Mutating a nanobody against a Pelotomaculum helicase-domain protein

The starting design was a 121-residue nanobody that had no well-defined position on its target when the pair was modelled. The target was an ERCC3/RAD25/XPB helicase C-terminal domain-containing protein from Pelotomaculum, possibly just one domain of it. All structures and binding outcomes here were estimated by computation, and none was measured.

Target sequence: MARADGKGNLVFALIGPKWYEILPRTLERLGFQIPVTCYEIKVPLEGVDKEKYENERNWRKLRRIAAGNKRKKSILSHLLAAFWTKKVIIVSYYRNLAEEAGNEHQIPVIAKAVVCQYLQQLLDDFNQGKITRLIGTSAIEKLPVENCEIMIALSYQQGSKREEYLRLGKIIKNNRRVNRGFLYSLVSAKSIEEEDYSKRRRWLINYGYRYRILSVEELLEGDITDEAD

Starting nanobody: QVQLQESGGGLVQAGGSLRLSCAASGRTDSIFAMGWFRQAPGTEREFVAAILWSGGTTYYADSVKGRFTISIDKAKNTVYLQMNSLKPEDTAVYYCAAMGPQLPGGGEDYWGQGTQVTVSS

Co-folded model of the target and the binder:
Amino acid sequence: MARADGKGNLVFALIGPKWYEILPRTLERLGFQIPVTCYEIKVPLEGVDKEKYENERNWRKLRRIAAGNKRKKSILSHLLAAFWTKKVIIVSYYRNLAEEAGNEHQIPVIAKAVVCQYLQQLLDDFNQGKITRLIGTSAIEKLPVENCEIMIALSYQQGSKREEYLRLGKIIKNNRRVNRGFLYSLVSAKSIEEEDYSKRRRWLINYGYRYRILSVEELLEGDITDEAD
Amino acid sequence: QVQLQESGGGLVQAGGSLRLSCAASGRTDSIFAMGWFRQAPGTEREFVAAILWSGGTTYYADSVKGRFTISIDKAKNTVYLQMNSLKPEDTAVYYCAAMGPQLPGGGEDYWGQGTQVTVSS
């Protein structure tokens, strides 16, 4: 079937699982074993959020509406429960969304990279495993956070290739029990976030990260930690 | 401070059922979620099931989906794990857990002392 040239996102989604399965074997054969698996979760815009999105034309406001997709809240709750015993960092480009999640889930929020006694105690506690949850804006990427097992991105974080490596470098460093970490990106379906994430997806796949696109239904029905090998 | 007390463990034949209970006391108004974990000898503690305190949303490990059901009675501050179609590989010490806020100086996750479940062939 020939595809219209302007529908690259549709074609990519249809072959995503197939593309994902082939890539890890290719990278192993070339000697690149990548320690991070990336899941992109397609989250529908519904109700008021969908109406607001369809009636907006300003691209900055569209990004904010998509990032604030309320359906993402239930997905975040699901992931936090599934990863109860894991060290998790949640990231949001928008400070207000980070603070909302922190209040809802009783997790400390790091919105500024200004070191003080309180921030230093949080970092020490997380790095020692005394606390297992942190929420941050992009400011957390500049901080010495170590041994994160799961990262959950609530919104797109635009950045260079170097910034992507720094962000992912927080996921796994010397984890002797597990040689891979997991990045879950919550992407509002049929929104500007899909275009933004397609660029990020390309970079991640090109550097050998295992990448899989899931619907909400697939996420909720699947064992997110029981994937074969 | 939250205190957790499990009950309901025991010995059962394969294919049988057990119901575990976990009563929470103390500062239960800070609980975000409750759940069950298990640990067999020589293995790491593994997640079994969890339930969100306010919304009632449930989560299950793949190995127990369709066989185990977690539920909550807020009036009694008690979470239950109904375990059906039990298998010998379900044999473990089952721990109740409650998730609280993540505060400097250590998180406020709480654990019970565990209850033994043994499933014979």
């Amino acid at each position: 079937m020939a595809r219209a040239d302007g529908k690259g996102n549709l074609v990519f989604a249809l072959i995503g699982p197939k593309w994902y399965e082939i890539l890890p074997r290719t990278l192993e054969r070339l000697g690149f074993q990548i320690p991070v698996t990336c899941y992109e979760i397609k989250v529908p815009l519904e109700g008021v959020d969908k109406e607001k999105y369809e009636n907006e034309r300003n691209w900055r406001k569209l990004r904010r509406i998509a990032a604030g997709n309320k359906r993402k809240k239930s997905i975040l709750s699901h992931l936090l429960a599934a990863f109860w015993t894991k060290k998790v960092i949640i990231v949001s480009y928008y400070r207000n969304l980070a603070e909302e999640a922190g209040n809802e889930h009783q997790i400390p929020v790091i919105a500024k990279a200004v070191v003080c006694q309180y921030l230093q105690q949080l970092l020490d506690d997380f790095n020692q495993g005394k606390i297992t949850r942190l929420i941050g804006t992009s400011a957390i990427e500049k901080l010495p956070v170590e041994n994160c097992e799961i990262m959950i991105a609530l919104s797109y974080q635009q950045g260079s290739k170097r910034e992507e490596y720094l962000r992912l470098g927080k996921i796994i460093k010397n984890n002797r029990r597990v040689n891979r970490g997991f990045l879950y990106s919550l992407v509002s379906a049929k929104s500007i976030e899909e275009e933004d994430y397609s660029k990020r997806r390309r970079w991640l796949i090109n550097y050998g990260y295992r990448y899989r696109i899931l619907s909400v239904e697939e996420l909720l029905e699947g064992d997110i930690t029981d994937e074969a090998d | 401070q939250v205190q957790l007390q499990e009950s309901g463990g025991g010995l059962v034949q394969a294919g049988g059922s057990l119901r575990l209970s976990c009563a929470a006391s103390g500062r239960t108004d800070s609980i975000f979620a409750m759940g069950w974990f298990r640990q067999a000898p020589g293995t790491e503690r593994e997640f079994v099931a969890a339930i969100l305190w306010s919304g009632g949303t449930t989560y299950y490990a793949d190995s127990v989906k369709g066989r185990f059901t977690i539920s909550i009675d807020k009036a009694k501050n008690t979470v239950y794990l109904q375990m059906n179609s039990l298998k010998p590989e379900d044999t473990a010490v089952y721990y109740c857990a409650a998730m609280g806020p993540q505060l400097p100086g250590g998180g406020e996750d709480y654990w019970g002392q565990g209850t033994q479940v043994t499933v014979s062939s």

Residues are numbered sequentially along each chain, without an antibody numbering scheme. Each round made one mutation in the incumbent, meaning the best design so far, and compared the two.

Round 1 tried G107L in CDR3. With no settled pose, the original glycine had no contacts that could be assigned. Predicted binding was reduced, and the starting design stayed. The variant could not be placed reliably either, so there was no structural explanation.

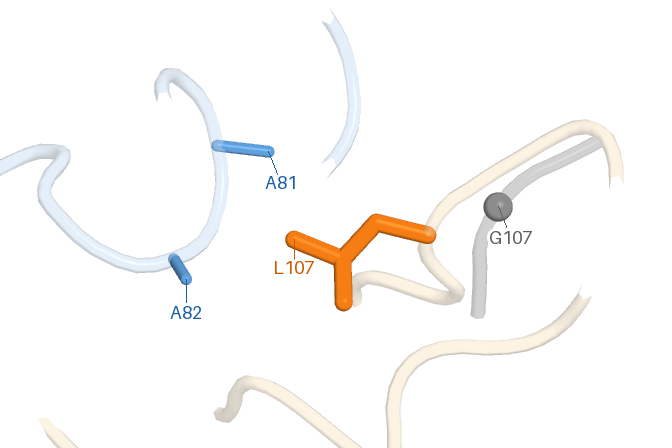
G107L near target Ala81 and Ala82, with the old side chain in gray, the new one in orange and target residues in blue. Here and below, any dashes link polar atoms that lie close in one sampled model; a bond that most other predictions lack is treated as absent in the text.

Round 2 put a negative charge next door with G106D, replacing another glycine whose partners were unknown. This variant ranked lower. Its pose remained uncertain, leaving no way to tell whether charge or loop shape mattered.

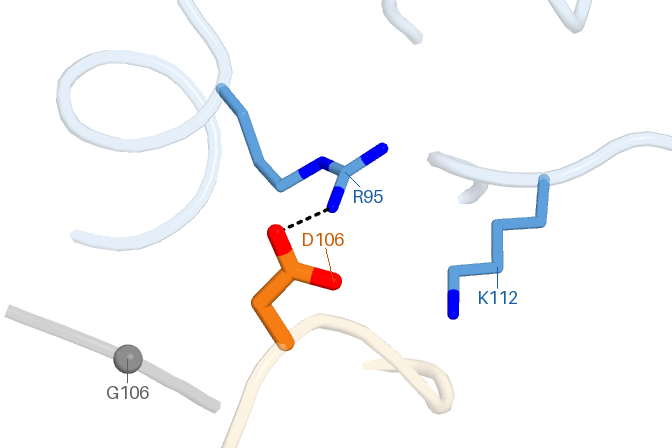
G106D, shown with target Arg95 and Lys112.

Round 3 was M99L, exchanging a flexible CDR3 methionine, also without assignable contacts, for a branched side chain of similar size. Predicted affinity fell. Again, no dependable interface emerged to show why.

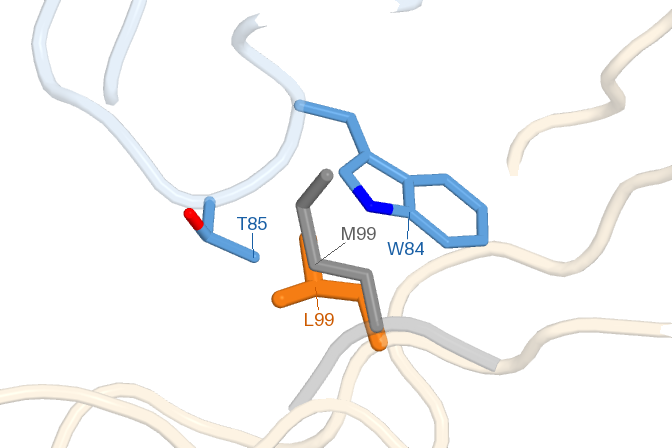
M99L, shown with target Trp84 and Thr85.

Round 4 returned to the binder's Gly106, still without known partners, and made it aromatic with G106Y. The result was a poorer predicted binder with an unresolved pose. Since both aspartate and tyrosine lost ground here, the loop may have needed the backbone freedom of glycine.

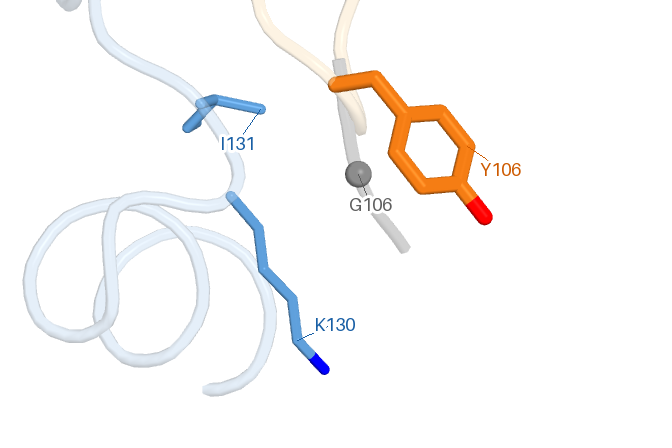
G106Y, shown with target Lys130 and Ile131.

Round 5 made CDR3 more polar through L103Q, at a leucine with no established contacts. Predicted binding was improved, and this variant became the incumbent. The nanobody now had a definite pose, in which its Gln103 only grazed target Asp125 and Ile131. Such light contact hardly explained the gain, though an amide may have suited a spot beside a carboxylate better than a hydrocarbon did.

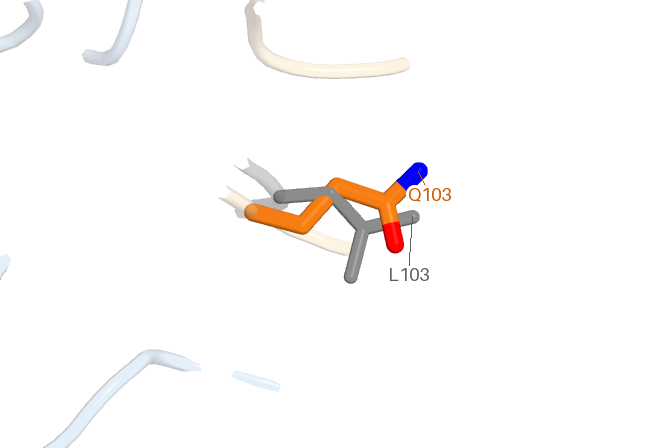
L103Q, with no target residue near enough to be drawn.

Round 6 tested G105I in CDR3, where the glycine's backbone made a hydrogen bond to target Asp125. Predicted affinity fell sharply, and the mutation was dropped. The variant no longer had a reliable pose. Isoleucine is bulky and restricts backbone angles, so it probably kept the loop from approaching closely enough to make that bond.

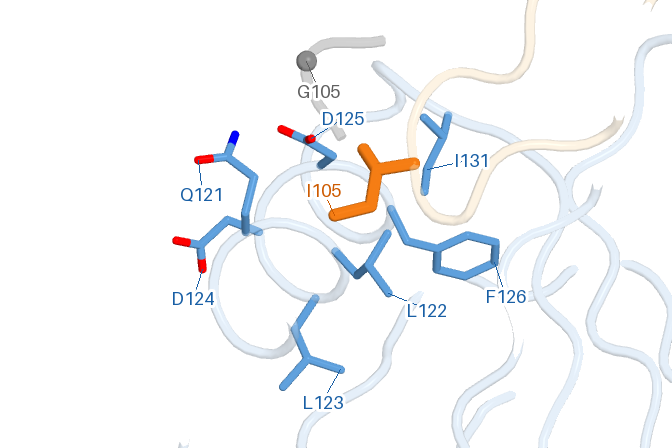
G105I, shown with target Gln121, Leu122, Leu123, Asp124, Asp125, Phe126 and Ile131.

Round 7 moved to CDR2 with A50W, at an alanine whose methyl group lay against target Trp84. The mutation was computed to be strongly unfavorable, and the pose became uncertain. The likely reason was crowding, since a space that fits a methyl group may have no room for an indole ring.

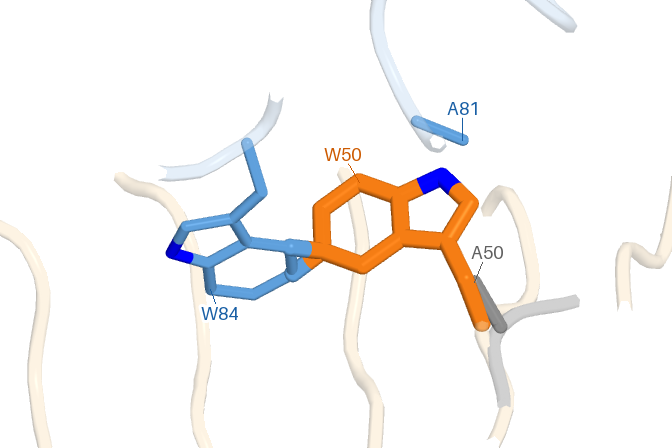
A50W, shown with target Ala81 and Trp84.

Round 8 introduced F32H in CDR1, where the phenylalanine rested on target His105. The variant ranked lower than the incumbent. The new histidine still lay against His105 and added a hydrogen bond to it, but a salt bridge between binder Asp109 and target Arg133 disappeared. The added bond apparently did not make up for that loss, or for having a smaller, more polar ring.

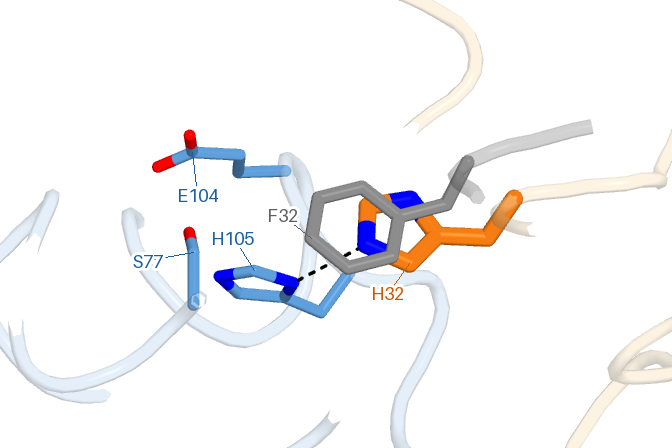
F32H, shown with target Ser77, Glu104 and His105.

Round 9 tried A98F at the base of CDR3, where the alanine made only glancing contact with target Trp84. Predicted binding was greatly improved, and the new incumbent carried both L103Q and A98F.

The binder's Phe98 had no persistent contact with the target, but the pose shifted. Binder Phe47 settled against target Ala81 and Trp84, and binder Phe32 left target His105 and picked up Gln106. Binder Ala97 came off target Trp84, as binder Met99 did from target Arg133. The benefit was therefore probably indirect, with the new ring reshaping or bracing the loop base so that other residues met the target better.

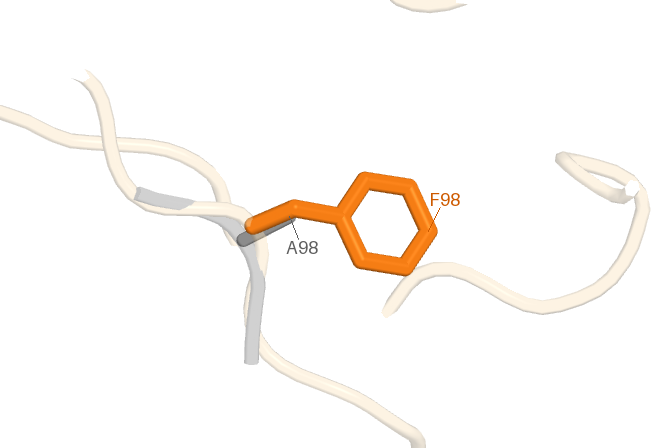
A98F, with no target residue within drawing distance.

Round 10 added a hydroxyl group with F32Y, on a binder ring that now lay against target Trp84 and Gln106. Predicted binding was essentially unchanged, so the incumbent kept its phenylalanine. The tyrosine stayed on Gln106 and formed a hydrogen bond to the backbone of target His105, but it no longer leaned on Trp84. Binder Asp62 also lost its hydrogen bond to target His78. The gain and the losses may simply have cancelled.

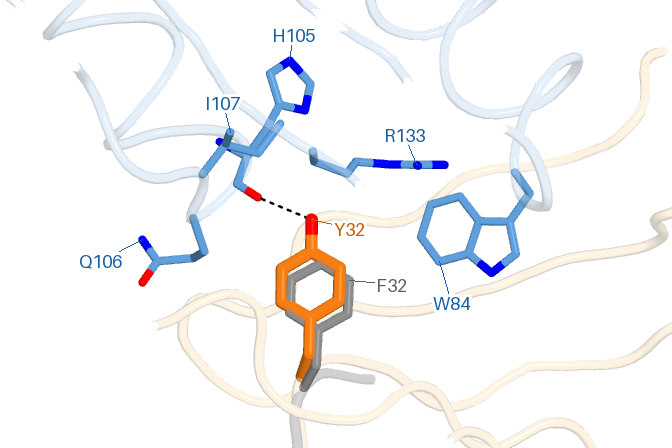
F32Y, shown with target Trp84, His105, Gln106, Ile107 and Arg133.

Round 11 removed a negative charge from CDR3 with E108S, at a glutamate that made no lasting contact with the target. This gave a much poorer predicted binder. The serine did not engage the target either, yet the nanobody moved. Its Phe47 left target Trp84, and its Leu52 left target His105 and Gln106. Instead, binder Phe32, Tyr59 and Ala97 met target His105, Ser77 and Trp84, respectively. Direct contacts could not explain the glutamate's importance, but it may have helped hold CDR3 in shape.

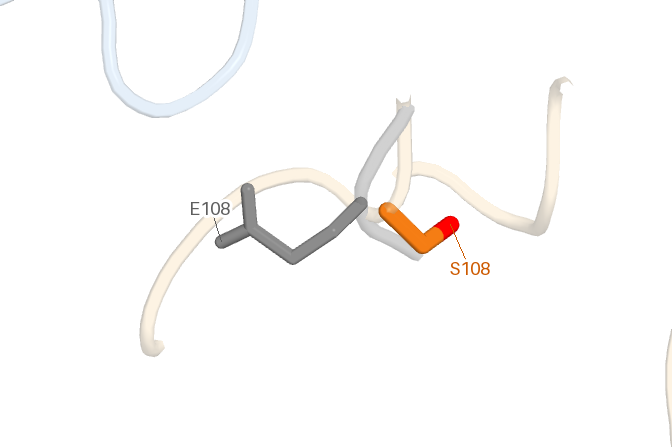
E108S, with no target residue close enough to appear.

Round 12 tested L52Y in CDR2, where the leucine was tucked against target His105 and Gln106. Predicted affinity dropped steeply. The tyrosine lay against His105 and hydrogen-bonded to it, but gave up Gln106. Binder Thr57 lost its hydrogen bond to the backbone of target Glu104, binder Asp62 lost its bond to target His78, and binder Tyr59 came off target Trp84. New contacts from binder Ala97 to target Trp84 and binder Gln102 to target Arg133 did not compensate. The longer side chain seemed to have disturbed the fit of its neighbors.

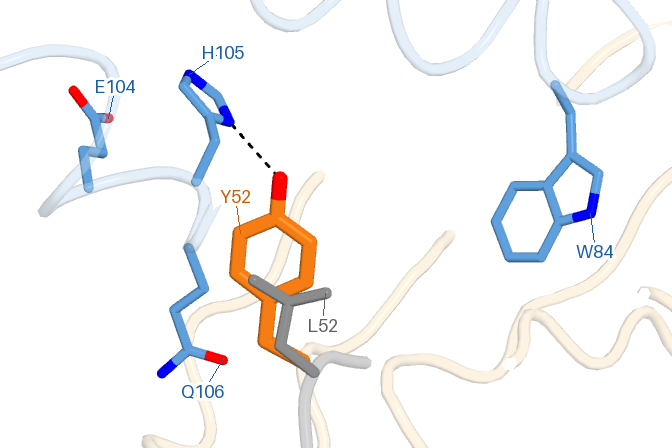
L52Y, shown with target Trp84, Glu104, His105 and Gln106.

Round 13 was F32M, replacing the CDR1 ring that touched target Trp84 and Gln106 with a flexible hydrophobic chain. It ranked far lower. The methionine lay against target His105 and Gln106 in an altered pose. Binder Phe47 lost target Trp84, and binder Leu52 lost both its partners, while binder Tyr59, Ala97 and Met99 picked up target His78, Trp84 and Arg133, respectively. With tyrosine tolerated and histidine unfavorable in the earlier background, the position appeared to prefer a six-membered aromatic ring.

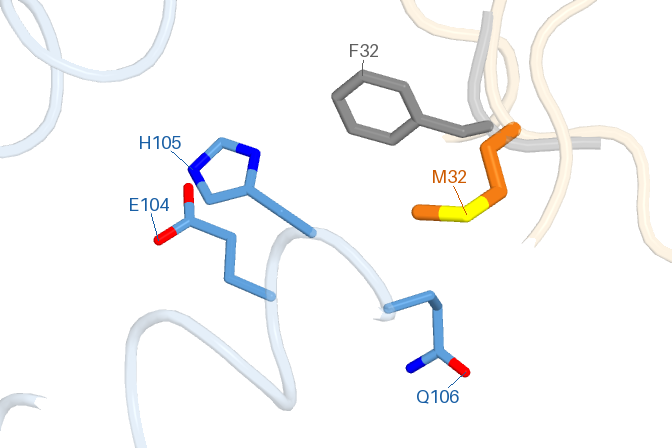
F32M, shown with target Glu104, His105 and Gln106.

Round 14 revisited the CDR2 leucine that sat on target His105 and Gln106, this time with L52F. Predicted binding was greatly reduced. The phenylalanine touched target Leu80 instead. Binder Phe37 and Phe47 came away from target Thr85 and Trp84, respectively, and binder Thr57 again lost its bond to the target backbone. Binder Phe32 gained target His105 and Ile107, and binder Ala97 returned to Trp84. Both aromatic replacements had fared badly, which pointed to the bulk or flat shape of the ring as the problem, with or without a hydroxyl.

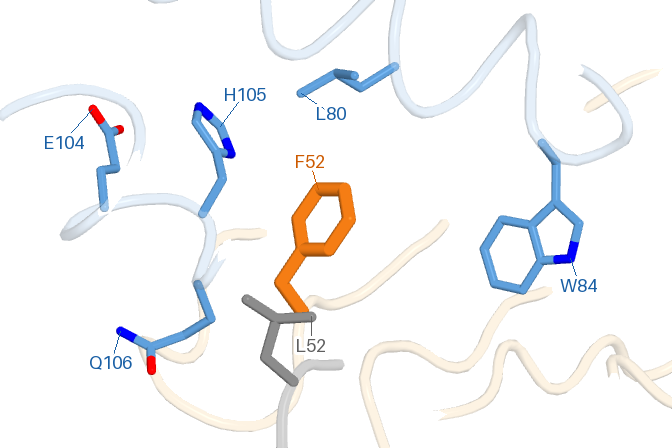
L52F, shown with target Leu80, Trp84, Glu104, His105 and Gln106.

Round 15 brought a positive charge into CDR2 with Y59R. The tyrosine had rested on target Trp84 and His105 and made a hydrogen bond to the latter. The mutation was computed to be highly unfavorable. In a shifted pose, the arginine touched target Ala81 and Ala82, hydrogen-bonded to target Thr225 and formed a salt bridge with target Asp226. Binder Phe47 lost target Ala81 and Trp84, binder Leu52 moved onto Ala81, and binder Phe32 traded target Gln106 for Ile107 and Arg133. The new polar bonds were probably worth less than the aromatic packing they displaced.

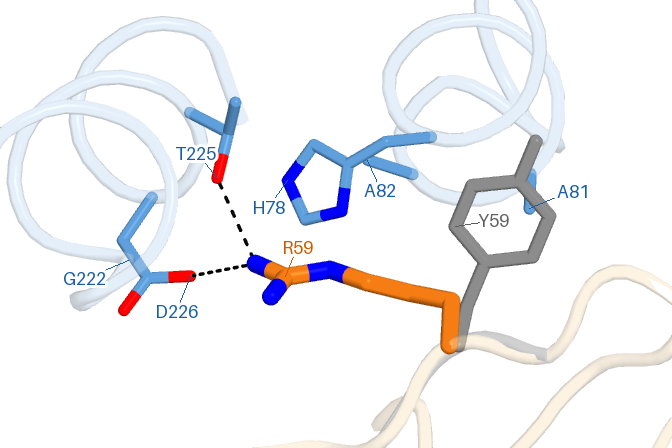
Y59R, shown with target His78, Ala81, Ala82, Gly222, Thr225 and Asp226.

The best design overall was the incumbent from round 9, carrying A98F and L103Q. It was a far better predicted binder than the start, and its interface was modelled with confidence.

Final nanobody: QVQLQESGGGLVQAGGSLRLSCAASGRTDSIFAMGWFRQAPGTEREFVAAILWSGGTTYYADSVKGRFTISIDKAKNTVYLQMNSLKPEDTAVYYCAFMGPQQPGGGEDYWGQGTQVTVSS

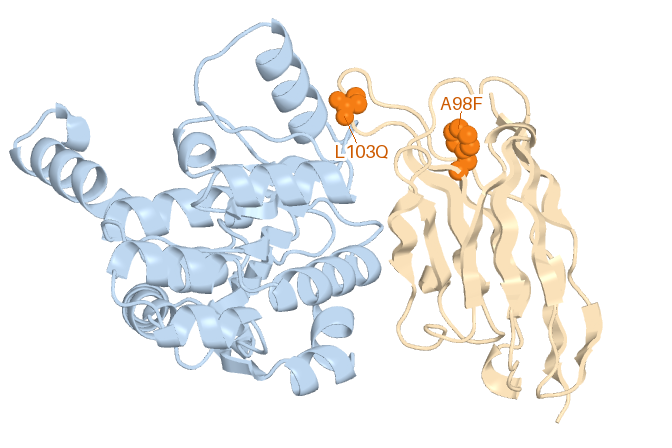
The whole final complex, with the target in pale blue, the binder in pale orange and the side chains changed by A98F and L103Q as orange spheres.

Taken together, the predictions favored a binder that surrounded target Trp84 with a close-fitting, largely hydrophobic surface. The binder's Phe32, Phe37, Phe47 and Tyr59 supplied the rings, with Met99 and the small Ala33 and Ala50 filling in. Alongside, they favored leucine at binder position 52 against target His105 and Gln106, with hydrogen bonds from binder Thr57, Tyr59 and Asp62 to the target's Glu104 backbone, His105 and His78, respectively.

CDR3 covered a further patch. Binder Gln102 lay on target Ile131 and bonded to the backbone of target Thr132 and Arg133, while binder Gln103 hydrogen-bonded to target Tyr118 in the final pose. Binder Pro104 nestled against target Tyr118, Gln121 and Leu122, and binder Gly105 offered its backbone to target Asp125. Phenylalanine at binder position 98 and glutamate at 108 were also favored, apparently as structural support.

The predictions argued against adding bulk at binder Ala50, replacing the CDR3 glycines at 105 to 107, putting aromatic rings at 52 or arginine at 59, and giving up the six-membered ring at 32. No variant that gained a polar bond while losing packing around target Trp84 ranked higher, so that packing was the first thing to preserve.